# Edits to a 93-residue minibinder against a PadR family transcriptional regulator

The target is a PadR family transcriptional regulator from the TACK group; the sequence shown may be one domain of it.

Target sequence: MGKPLERLKYSITLNNLWLYIIKLVKEKPMYSREIHKMIKEKFNIKTDIITVYSVLYRLEKGGFIKRSGNYRKYYELTEKGEKEFQEGLKVLENILIMLK

Starting binder: EVEDYLEELIENVLDVIASDNPEEKKKNLREFRGSIERFEKFQREKGNLSAKQIIKLIRRILKEEYGFNDKQIKQFMKRLKKVLREMAEFENQ

In silico complex, binder last:
């Protein structure tokens, strides 16, 4: 009963954390610890910094965000990342339309 | 100050942990070595912290700035030791 809904929640949050990370970075450049803090505060998604950092690392490697700074690294959204985010929103919107 | 250098060390450890392949790991170990060298220079010029004091500061930063709980801190310190050994092995090549 709660198991299918919990799997859905996991799939659209923790298993696709990049959506929430890009939403945050889109607003302004951010440090990794700020992103981790804001994921909980803004989206009520419980996760740890190591998980967040792993996603950030992969997003940067793929060119969806850009990493800068000498000592403390901060992240900025790229054009590629913006396009990917908008396509992601379209996917979610179409799925909702199809199921209603 | 000292916290800035330690935050750099922490994030470079996270980069090593996140590495997907040997070439990326080598690059990230080299970056970590650079952050160690910068911290060592700072210590020679302005610092006088013991290893105990440095570990205490790292744990405080992880808890207060990064939001780690005690279990996560313990795991991080274990991974930090591993990364330090890997860096030393890389240097001996």
């Amino acid at each position: 009963m709660g198991k299918p809904l919990e799997r859905l929640k996991y799939s659209i949050t923790l298993n696709n954390l990049w959506l929430y990370i890009i939403k945050l970075v889109k607003e302004k450049p951010m440090y990794s610890r700020e992103i981790h803090k804001m994921i909980k505060e803004k989206f009520n998604i419980k996760t740890d910094i190591i998980t967040v950092y792993s996603v950030l690392y992969r997003l940067e490697k793929g060119g969806f965000i850009k990493r800068s700074g000498n000592y403390r690294k901060y992240y900025e959204l790229t054009e590629k990342g913006e396009k990917e985010f908008q396509e992601g929103l379209k996917v979610l919107e179409n799925i909702l339309i199809m199921l209603k | 100050e000292v916290e800035d250098y330690l935050e750099e060390l922490i994030e470079n450890v996270l980069d090593v942990i996140a590495s997907d392949n040997p070439e990326e790991k080598k690059k990230n170990l080299r970056e970590f070595r650079g952050s160690i060298e910068r911290f060592e220079k700072f210590q020679r010029e302005k610092g006088n912290l013991s290893a105990k004091q440095i570990i205490k500061l790292i744990r405080r930063i992880l808890k207060e700035e990064y939001g780690f709980n005690d279990k996560q801190i313990k795991q991080f310190m274990k991974r930090l030791k591993k990364v330090l050994r890997e860096m030393a092995e890389f240097e001996n090549q």

Every structure and binding effect reported here is computed, not measured; plausible as they are, they remain predictions.

## Y5L/E11D/A18D

This mutant underperforms the starting design in silico, so none of its edits is kept. All three positions are on the binder's helix 1. In the starting design, Tyr5 lies against target Tyr71, Ala18 lies against target Tyr57, and Glu11 hydrogen-bonds to target Ser32 while its backbone does the same to target Tyr53. The mutant has no reliably modelled pose, so its new contacts cannot be read. One plausible factor is Y5L, which takes away an aromatic ring that faces another.

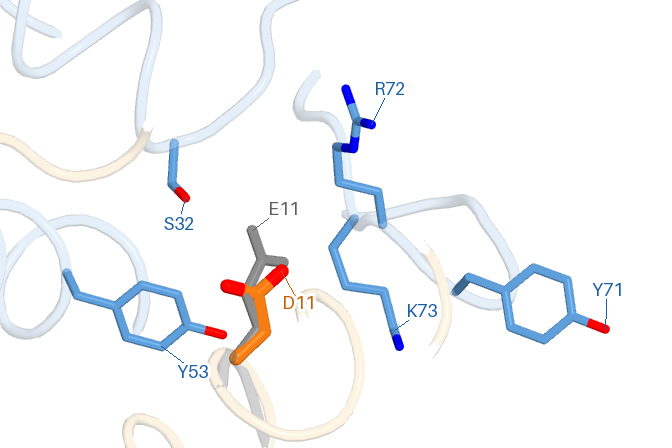
Close-up of E11D laid onto the earlier design's pose, near target Ser32, Tyr53 and Tyr71; the old side chain is gray, the new one orange and the target's residues blue. Throughout, dashed lines are the polar contacts of just the one model drawn; only those that persist from model to model count as bonds in the text.

## E11K/S19N

Against the same starting design, this mutant also scores below, and Glu11 and Ser19 stay. Glu11 holds target Ser32 and Tyr53 as before; Ser19, in the loop after helix 1, only grazes target Tyr57. Again the model gives no dependable pose. E11K swaps a negative charge for a positive one, which may sit poorly beside a target surface that carries Arg67 and Arg72, but S19N changes too and the two effects cannot be separated.

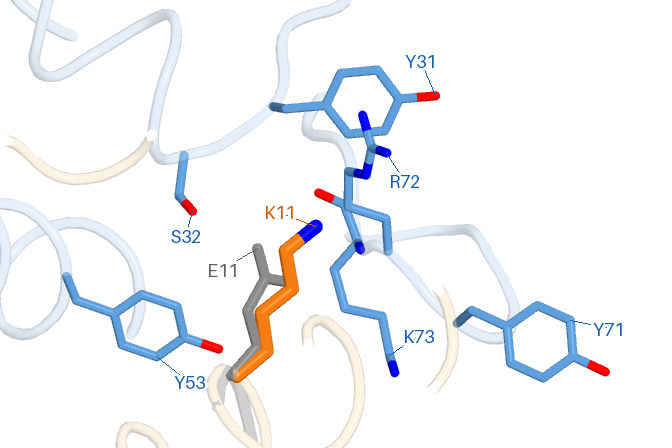
Close-up of E11K laid onto the earlier design's pose, with target Ser32, Tyr53 and Tyr71 among the residues drawn.

## N12S/A18L

This mutant is predicted to strengthen binding by a large margin, and both edits are carried forward. On helix 1, Ala18 touches only target Tyr57, whereas Leu18 reaches Tyr53, Ser54 and Tyr57, and its backbone hydrogen-bonds to target Arg58. Asn12 has a marginal contact with target Lys73, and Ser12 has no steady one. Binder Glu65 also comes to rest against target Arg33. The larger nonpolar side chain at 18 probably covers more of the tyrosine surface, although N12S is not tested apart from it.

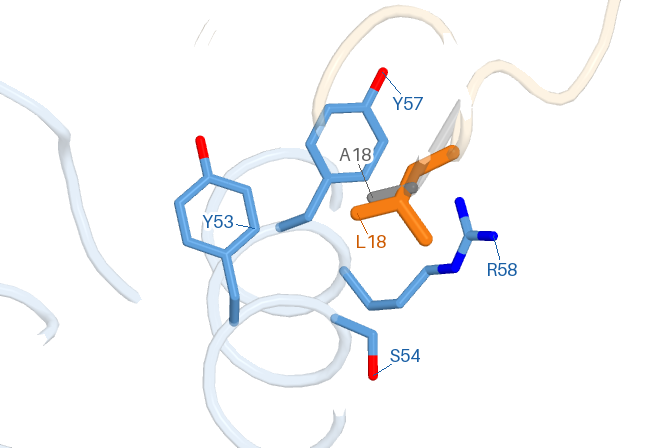
Close-up of A18L with target Tyr53, Ser54, Tyr57 and Arg58.

## E8D/E11W/S19M

Binding is predicted to be much weaker here, and the running best is unchanged. Before the edits, Glu8 on helix 1 lies against target Tyr71, Glu11 contacts target Ser32 and Tyr53, and Ser19 makes only slight contact with target Tyr57. No trustworthy pose emerges for the mutant. Trp11 is bulky and uncharged where a glutamate had hydrogen-bonded, a likely mismatch, though the three edits come as a set.

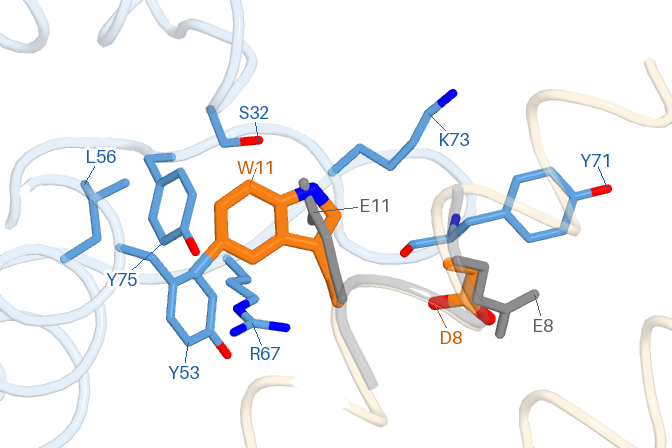
Close-up of E11W and E8D, with target Ser32, Tyr53, Arg67 and Tyr71 among the residues drawn.

## Y5L/L18A/E65R

Far below the running best in score, this mutant is set aside. L18A restores the original alanine, and contact shrinks to target Tyr57 alone. Leu5 has no steady contact in place of Tyr5's hold on target Tyr71. On helix 3, Glu65 forms a salt bridge with target Arg33, which Arg65 merely brushes, as might be expected of two like charges. Elsewhere, binder Glu11 loses its contacts with target Tyr53 and Tyr66 loses Ile49, while Asp4 gains Tyr71. The loss cannot be divided among the edits.

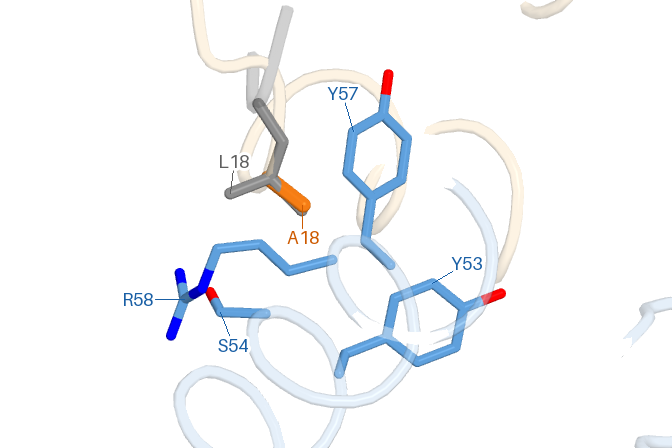
Close-up of L18A with target Tyr53, Ser54, Tyr57 and Arg58.

## L18M/Y66F/Q72R

The combination is predicted to be harmful, and its edits are dropped. Met18 keeps every listed contact of Leu18. Phe66, on helix 3, still lies against target Ile49 but no longer against Arg33. On helix 4, Gln72 has only a faint contact with target Asp48, while Arg72 of the binder forms a salt bridge with it and also covers target Ile50. Binder Asp15 loses its packing against target Tyr53. The contacts are mixed and do not explain the result; a new salt bridge, evidently, is no guarantee of a better prediction.

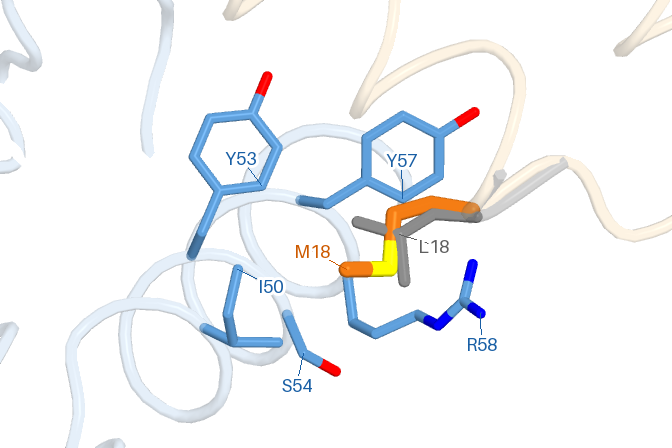
Close-up of L18M, with target Ile50, Tyr53, Tyr57 and Arg58 among the residues drawn.

## D4P/F42Y

This mutant outperforms the running best in silico, and both edits are carried forward. Near the start of helix 1, Asp4 rests against target Arg72, and Pro4 does the same. On helix 2, neither Phe42 nor Tyr42 has a steady contact with the target. The contacts therefore do not account for the gain. They show only that an acid at position 4 is not needed to stay against Arg72.

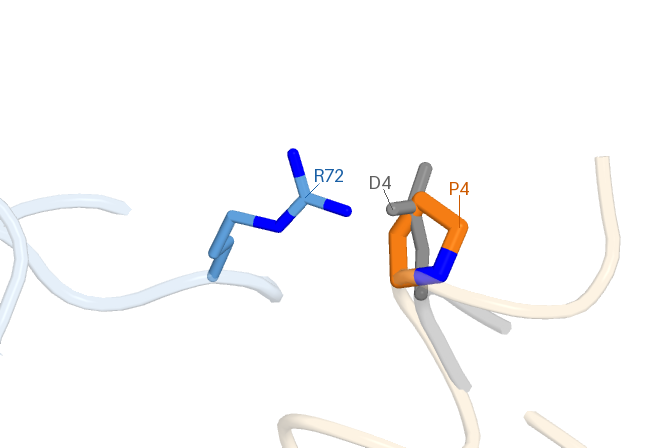
Close-up of D4P with target Arg72.

## E8D/D15H/L18F

Scoring below the running best, this mutant leaves it unchanged. Phe18 adds target Ile50 to the contacts of Leu18, along with a backbone hydrogen bond to Arg58. Asp15, also on helix 1, hydrogen-bonds to target Tyr53 and forms a salt bridge with Arg67; His15 keeps only packing against Tyr57. Asp8 has no steady contact where Glu8 had met target Tyr71. Binder Glu11 gains a salt bridge with Arg67 but loses Tyr53, and Glu7 loses Arg33. Replacing the acid at 15 may be costly, yet the other edits share the result.

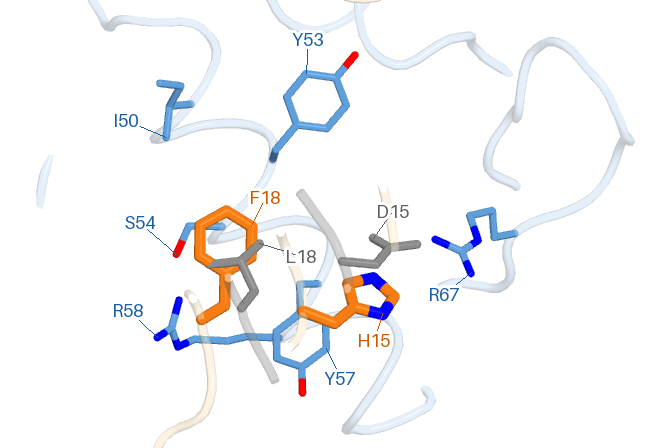
Close-up of L18F and D15H, with target Ile50, Tyr53, Tyr57 and Arg67 among the residues drawn.

## E8R/L14I/N28F

A large predicted loss of binding follows, and all three original residues remain. Beforehand, Glu8 lies against target Tyr71, Leu14 on helix 1 lies against target Tyr53, and Asn28 on helix 2 hydrogen-bonds to target Tyr57. The mutant's pose is too uncertain to read. E8R brings positive charge to a stretch where target Arg72 directly follows Tyr71, which may be unfavorable, but no single edit can be held responsible.

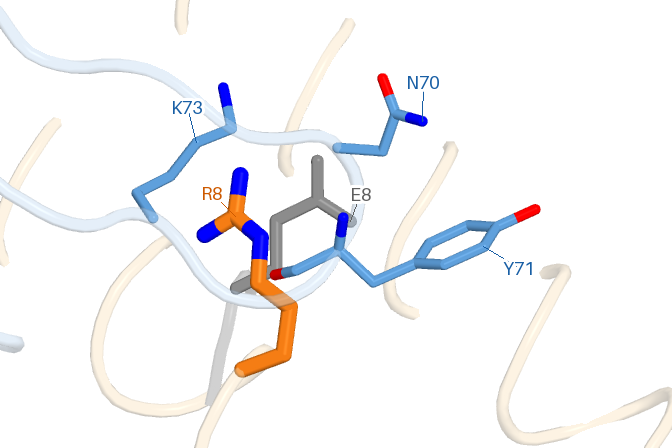
Close-up of E8R with target Asn70, Tyr71 and Lys73.

## E65L/F68M/R85K

This mutant scores above the running best, and all three edits are carried forward. On helix 3, Glu65 has a salt bridge with target Arg33; Leu65 gives that up and lies against the same arginine. In the loop that follows, Met68 covers target Ile49 and Ile50 just as Phe68 did. Position 85, on helix 4, has no steady target contact either way. Leucine may pair with the nonpolar part of Arg33's long side chain, but the gain belongs to the set.

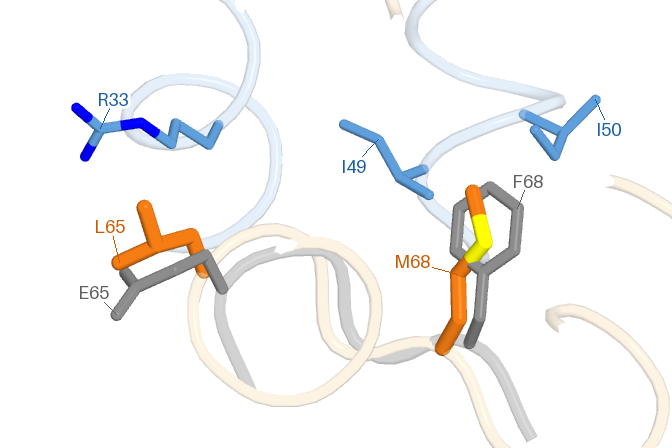
Close-up of F68M and E65L with target Arg33, Ile49 and Ile50.

## S35D/R38Y

Predicted binding weakens, and the edits are not kept. Both positions are on helix 2. Arg38 lies against target Tyr71, and so does Tyr38, while residue 35 has no steady contact before or after. The one recorded loss is elsewhere: binder Glu7 no longer rests against target Arg72. That is thin evidence, and the contacts leave the outcome largely unexplained.

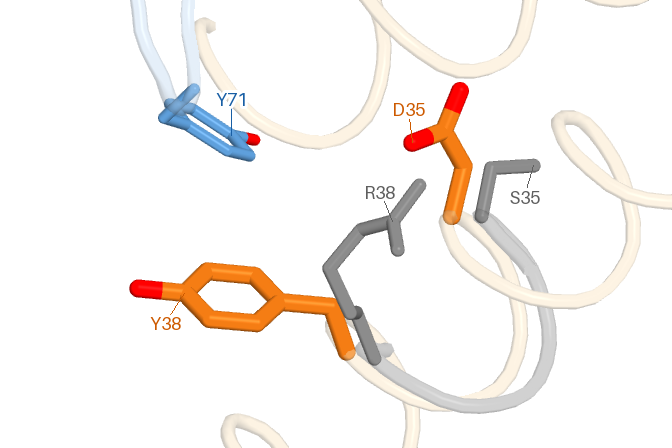
Close-up of R38Y and S35D with target Tyr71.

## E11N/L18F/N28D

This mutant is predicted to be strongly harmful, so the running best stands. Asn11 loses Glu11's hydrogen bonds to target Ser32 and Tyr53, keeping a slight touch on the tyrosine. Phe18 adds target Ile50 but gives up the backbone hydrogen bond to Arg58. Asp28 retains the hydrogen bond to target Tyr57. Binder Tyr5 also leaves Tyr71, and Glu7 leaves Arg33 and Arg72. Asparagine is shorter than glutamate and uncharged, which may explain part of the loss at position 11.

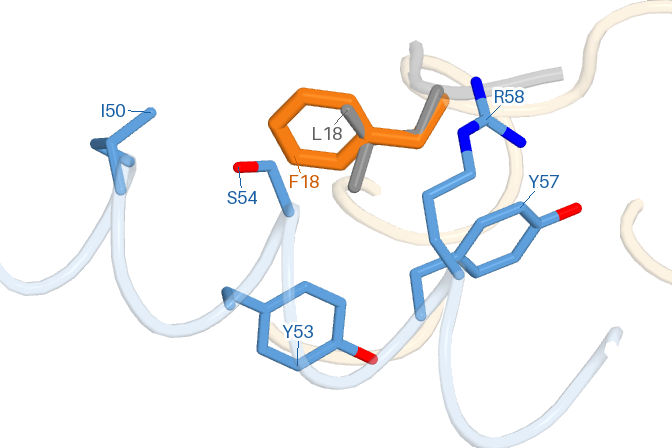
Close-up of L18F, with target Ile50, Tyr53, Tyr57 and Arg58 among the residues drawn.

## L14F/L65G

The pair is predicted to be harmless, scoring about level with the running best, which is retained. Phe14 lies against target Tyr53 as Leu14 did. Gly65, with no side chain to offer, has only a trace of Leu65's contact with target Arg33. Either that contact matters little or L14F offsets its loss; the pair cannot say which.

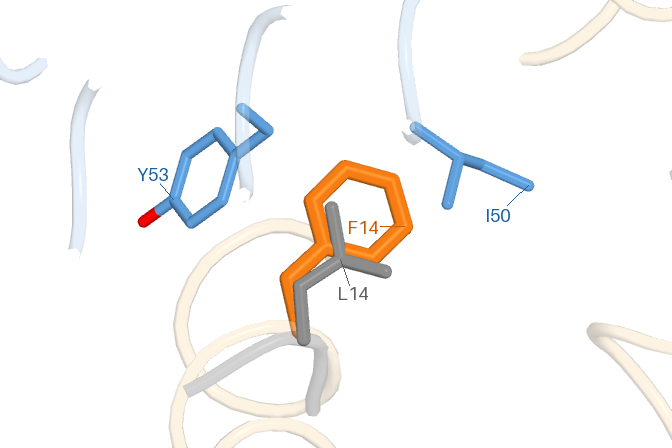
Close-up of L14F with target Ile50 and Tyr53.

## P4S/L14A

In silico, this mutant underperforms the running best, and Pro4 and Leu14 stay. Ser4 only skims target Arg72, where Pro4 lies firmly against it. Ala14 still meets target Tyr53, and binder Gln72 gains contact with target Ile50. Both new side chains are smaller than the old, so reduced nonpolar coverage is a reasonable inference, with no way to apportion it.

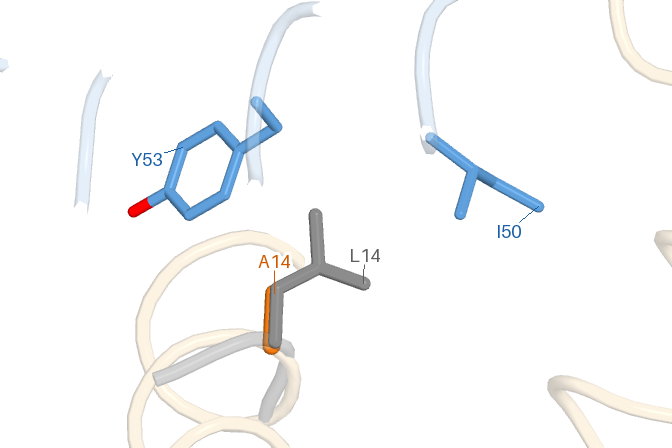
Close-up of L14A with target Ile50 and Tyr53.

## L18S/E24Y

Binding is predicted to weaken greatly, and neither edit is adopted. Ser18 touches target Tyr53 and Ser54, with a backbone hydrogen bond to Ser54, but loses Tyr57 and Arg58. On helix 2, Glu24 hydrogen-bonds to target Tyr57 and forms a salt bridge with Lys61; Tyr24 keeps only packing against Tyr57. Binder Glu11, Leu14 and Ile17 gain contacts with target Tyr53, Ile49 and Ile50 respectively, while Pro4, Tyr5 and Glu7 lose theirs with Arg72 or Tyr71. A small polar residue at 18 and a lost charge at 24 are both plausible causes.

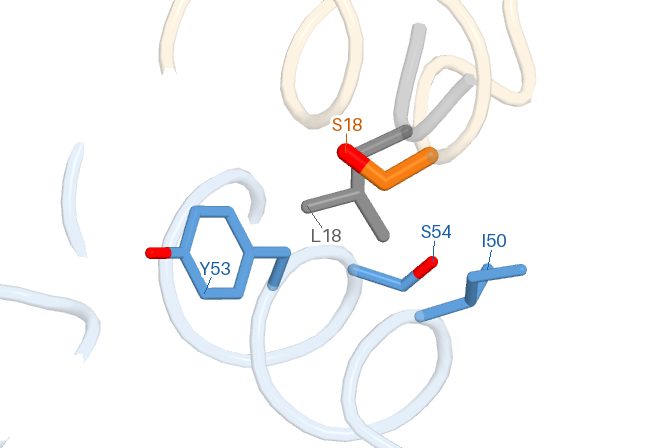
Close-up of L18S, the old binder laid onto the new pose, with target Ile50, Tyr53 and Ser54.

## D15M/E24W

This mutant falls below the running best, so both acids remain. Met15 lies against target Tyr57 and Arg67 but has neither the hydrogen bond to Tyr53 nor the salt bridge with Arg67 that Asp15 makes. Trp24 covers target Tyr57, Glu60 and Lys61, without Glu24's hydrogen bond and salt bridge. Binder Ser19 and Asp20 gain contacts with Tyr57, while Pro4 and Glu7 lose Arg72. Broader packing apparently does not make up for two missing negative charges near basic target residues.

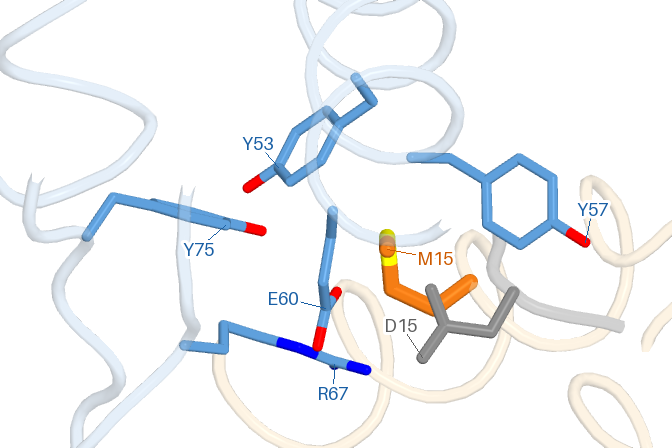
Close-up of D15M, with target Tyr53, Tyr57, Glu60 and Arg67 among the residues drawn.

## Y5M/D15E/L65W

The predicted effect is harmful and large, and the running best is unchanged. Glu15 preserves all of Asp15's listed contacts, and Trp65 still lies against target Arg33. Met5, however, has only a weak contact with target Tyr71. Binder Glu11 loses its backbone hydrogen bond to Tyr53, Arg38 loses Tyr71, and Tyr66 loses Arg33. The missing aromatic ring at position 5 may contribute, but the set does not isolate it.

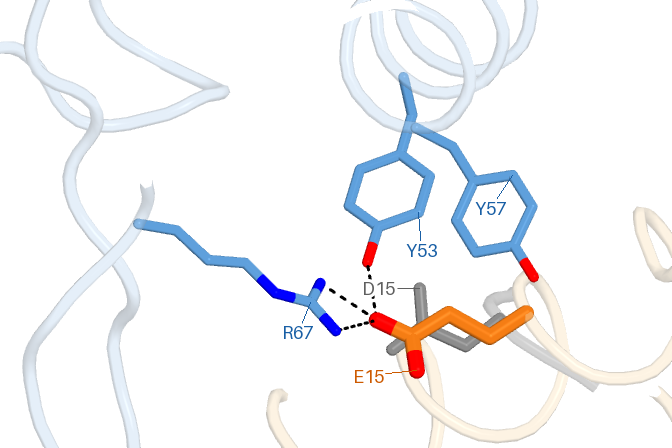
Close-up of D15E with target Tyr53, Tyr57 and Arg67.

## E11Y/L14K

This mutant scores far below the running best, and Glu11 and Leu14 are kept. Glu11 holds target Ser32 and Tyr53, and Leu14 lies against Tyr53. With the edits, no pose can be relied on. Lys14 puts a charge where a nonpolar side chain had met an aromatic ring, and Tyr11 removes a negative charge; either could hurt, and they are not tested separately.

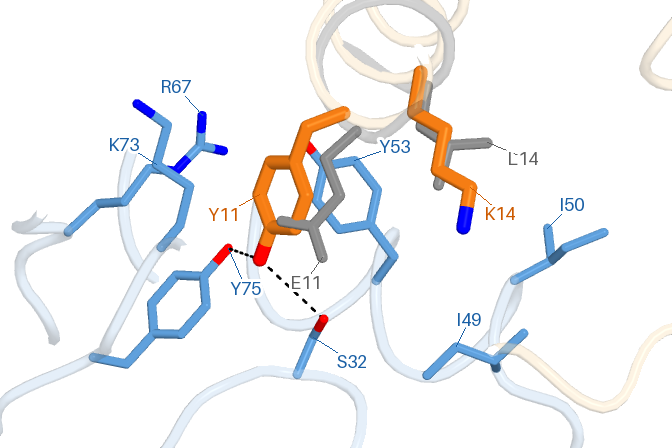
Close-up of E11Y and L14K, with target Ser32, Ile49, Tyr53 and Arg67 among the residues drawn.

## The final design

The overall best is the starting design with D4P, N12S, A18L, F42Y, E65L, F68M and R85K. It is predicted to bind far better than the start, through a confidently modelled interface.

Final design: EVEPYLEELIESVLDVILSDNPEEKKKNLREFRGSIERFEKYQREKGNLSAKQIIKLIRRILKELYGMNDKQIKQFMKRLKKVLKEMAEFENQ

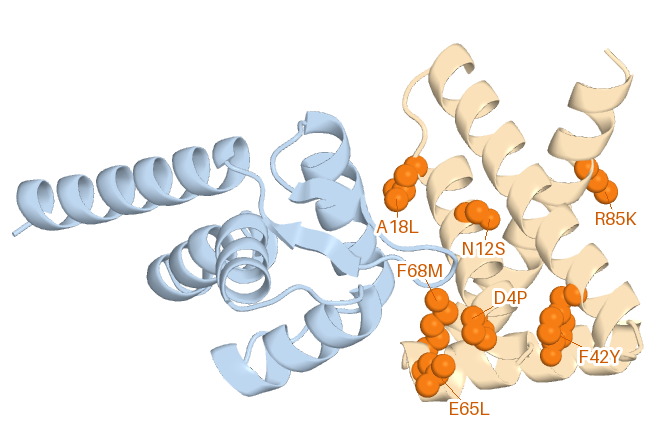
The whole final complex, with the target in pale blue, the binder in pale orange and the side chains that differ from the start as orange spheres.

## What this target wants from a binder

The predictions favor a first helix that alternates nonpolar and acidic contacts. Position 18 is the clearest case: leucine, meeting target Tyr53, Ser54 and Tyr57, is present in every leading design after it appears. Alanine, serine, methionine and phenylalanine all score lower there, though always alongside other edits. Position 14 suits a nonpolar side chain against Tyr53, and phenylalanine looks tolerable. Position 5 favors tyrosine against Tyr71; leucine and methionine occur only in losing sets.

Acids suit the basic parts of the target. Glu11 is the best supported, since aspartate, lysine, tryptophan, asparagine and tyrosine all belong to mutants that score lower. Asp15 pairs with Arg67 and Glu24 with Lys61, and the sets that remove those charges lose. Glu7 and Asp20, facing Arg33 and Arg72 and facing Arg58 and Lys61, are never varied, so their value is inferred from contacts alone. Glu8 is best left in place, and Asn28 supplies a hydrogen bond to Tyr57.

At the edge, nonpolar residues at 66 and 68 cover Ile49 and, at 68, Ile50 as well. Position 65 is more permissive: leucine does well, and glycine costs little in its one pairing. Proline is favored at position 4, for reasons the contacts do not show.

What the predictions advise against is positive charge at 8, 11, 14 or 65, small or polar residues at 18, and trading the acids at 15 or 24 for broader packing. Most of these edits were tried in company, so each is a lead to test singly, not a settled rule.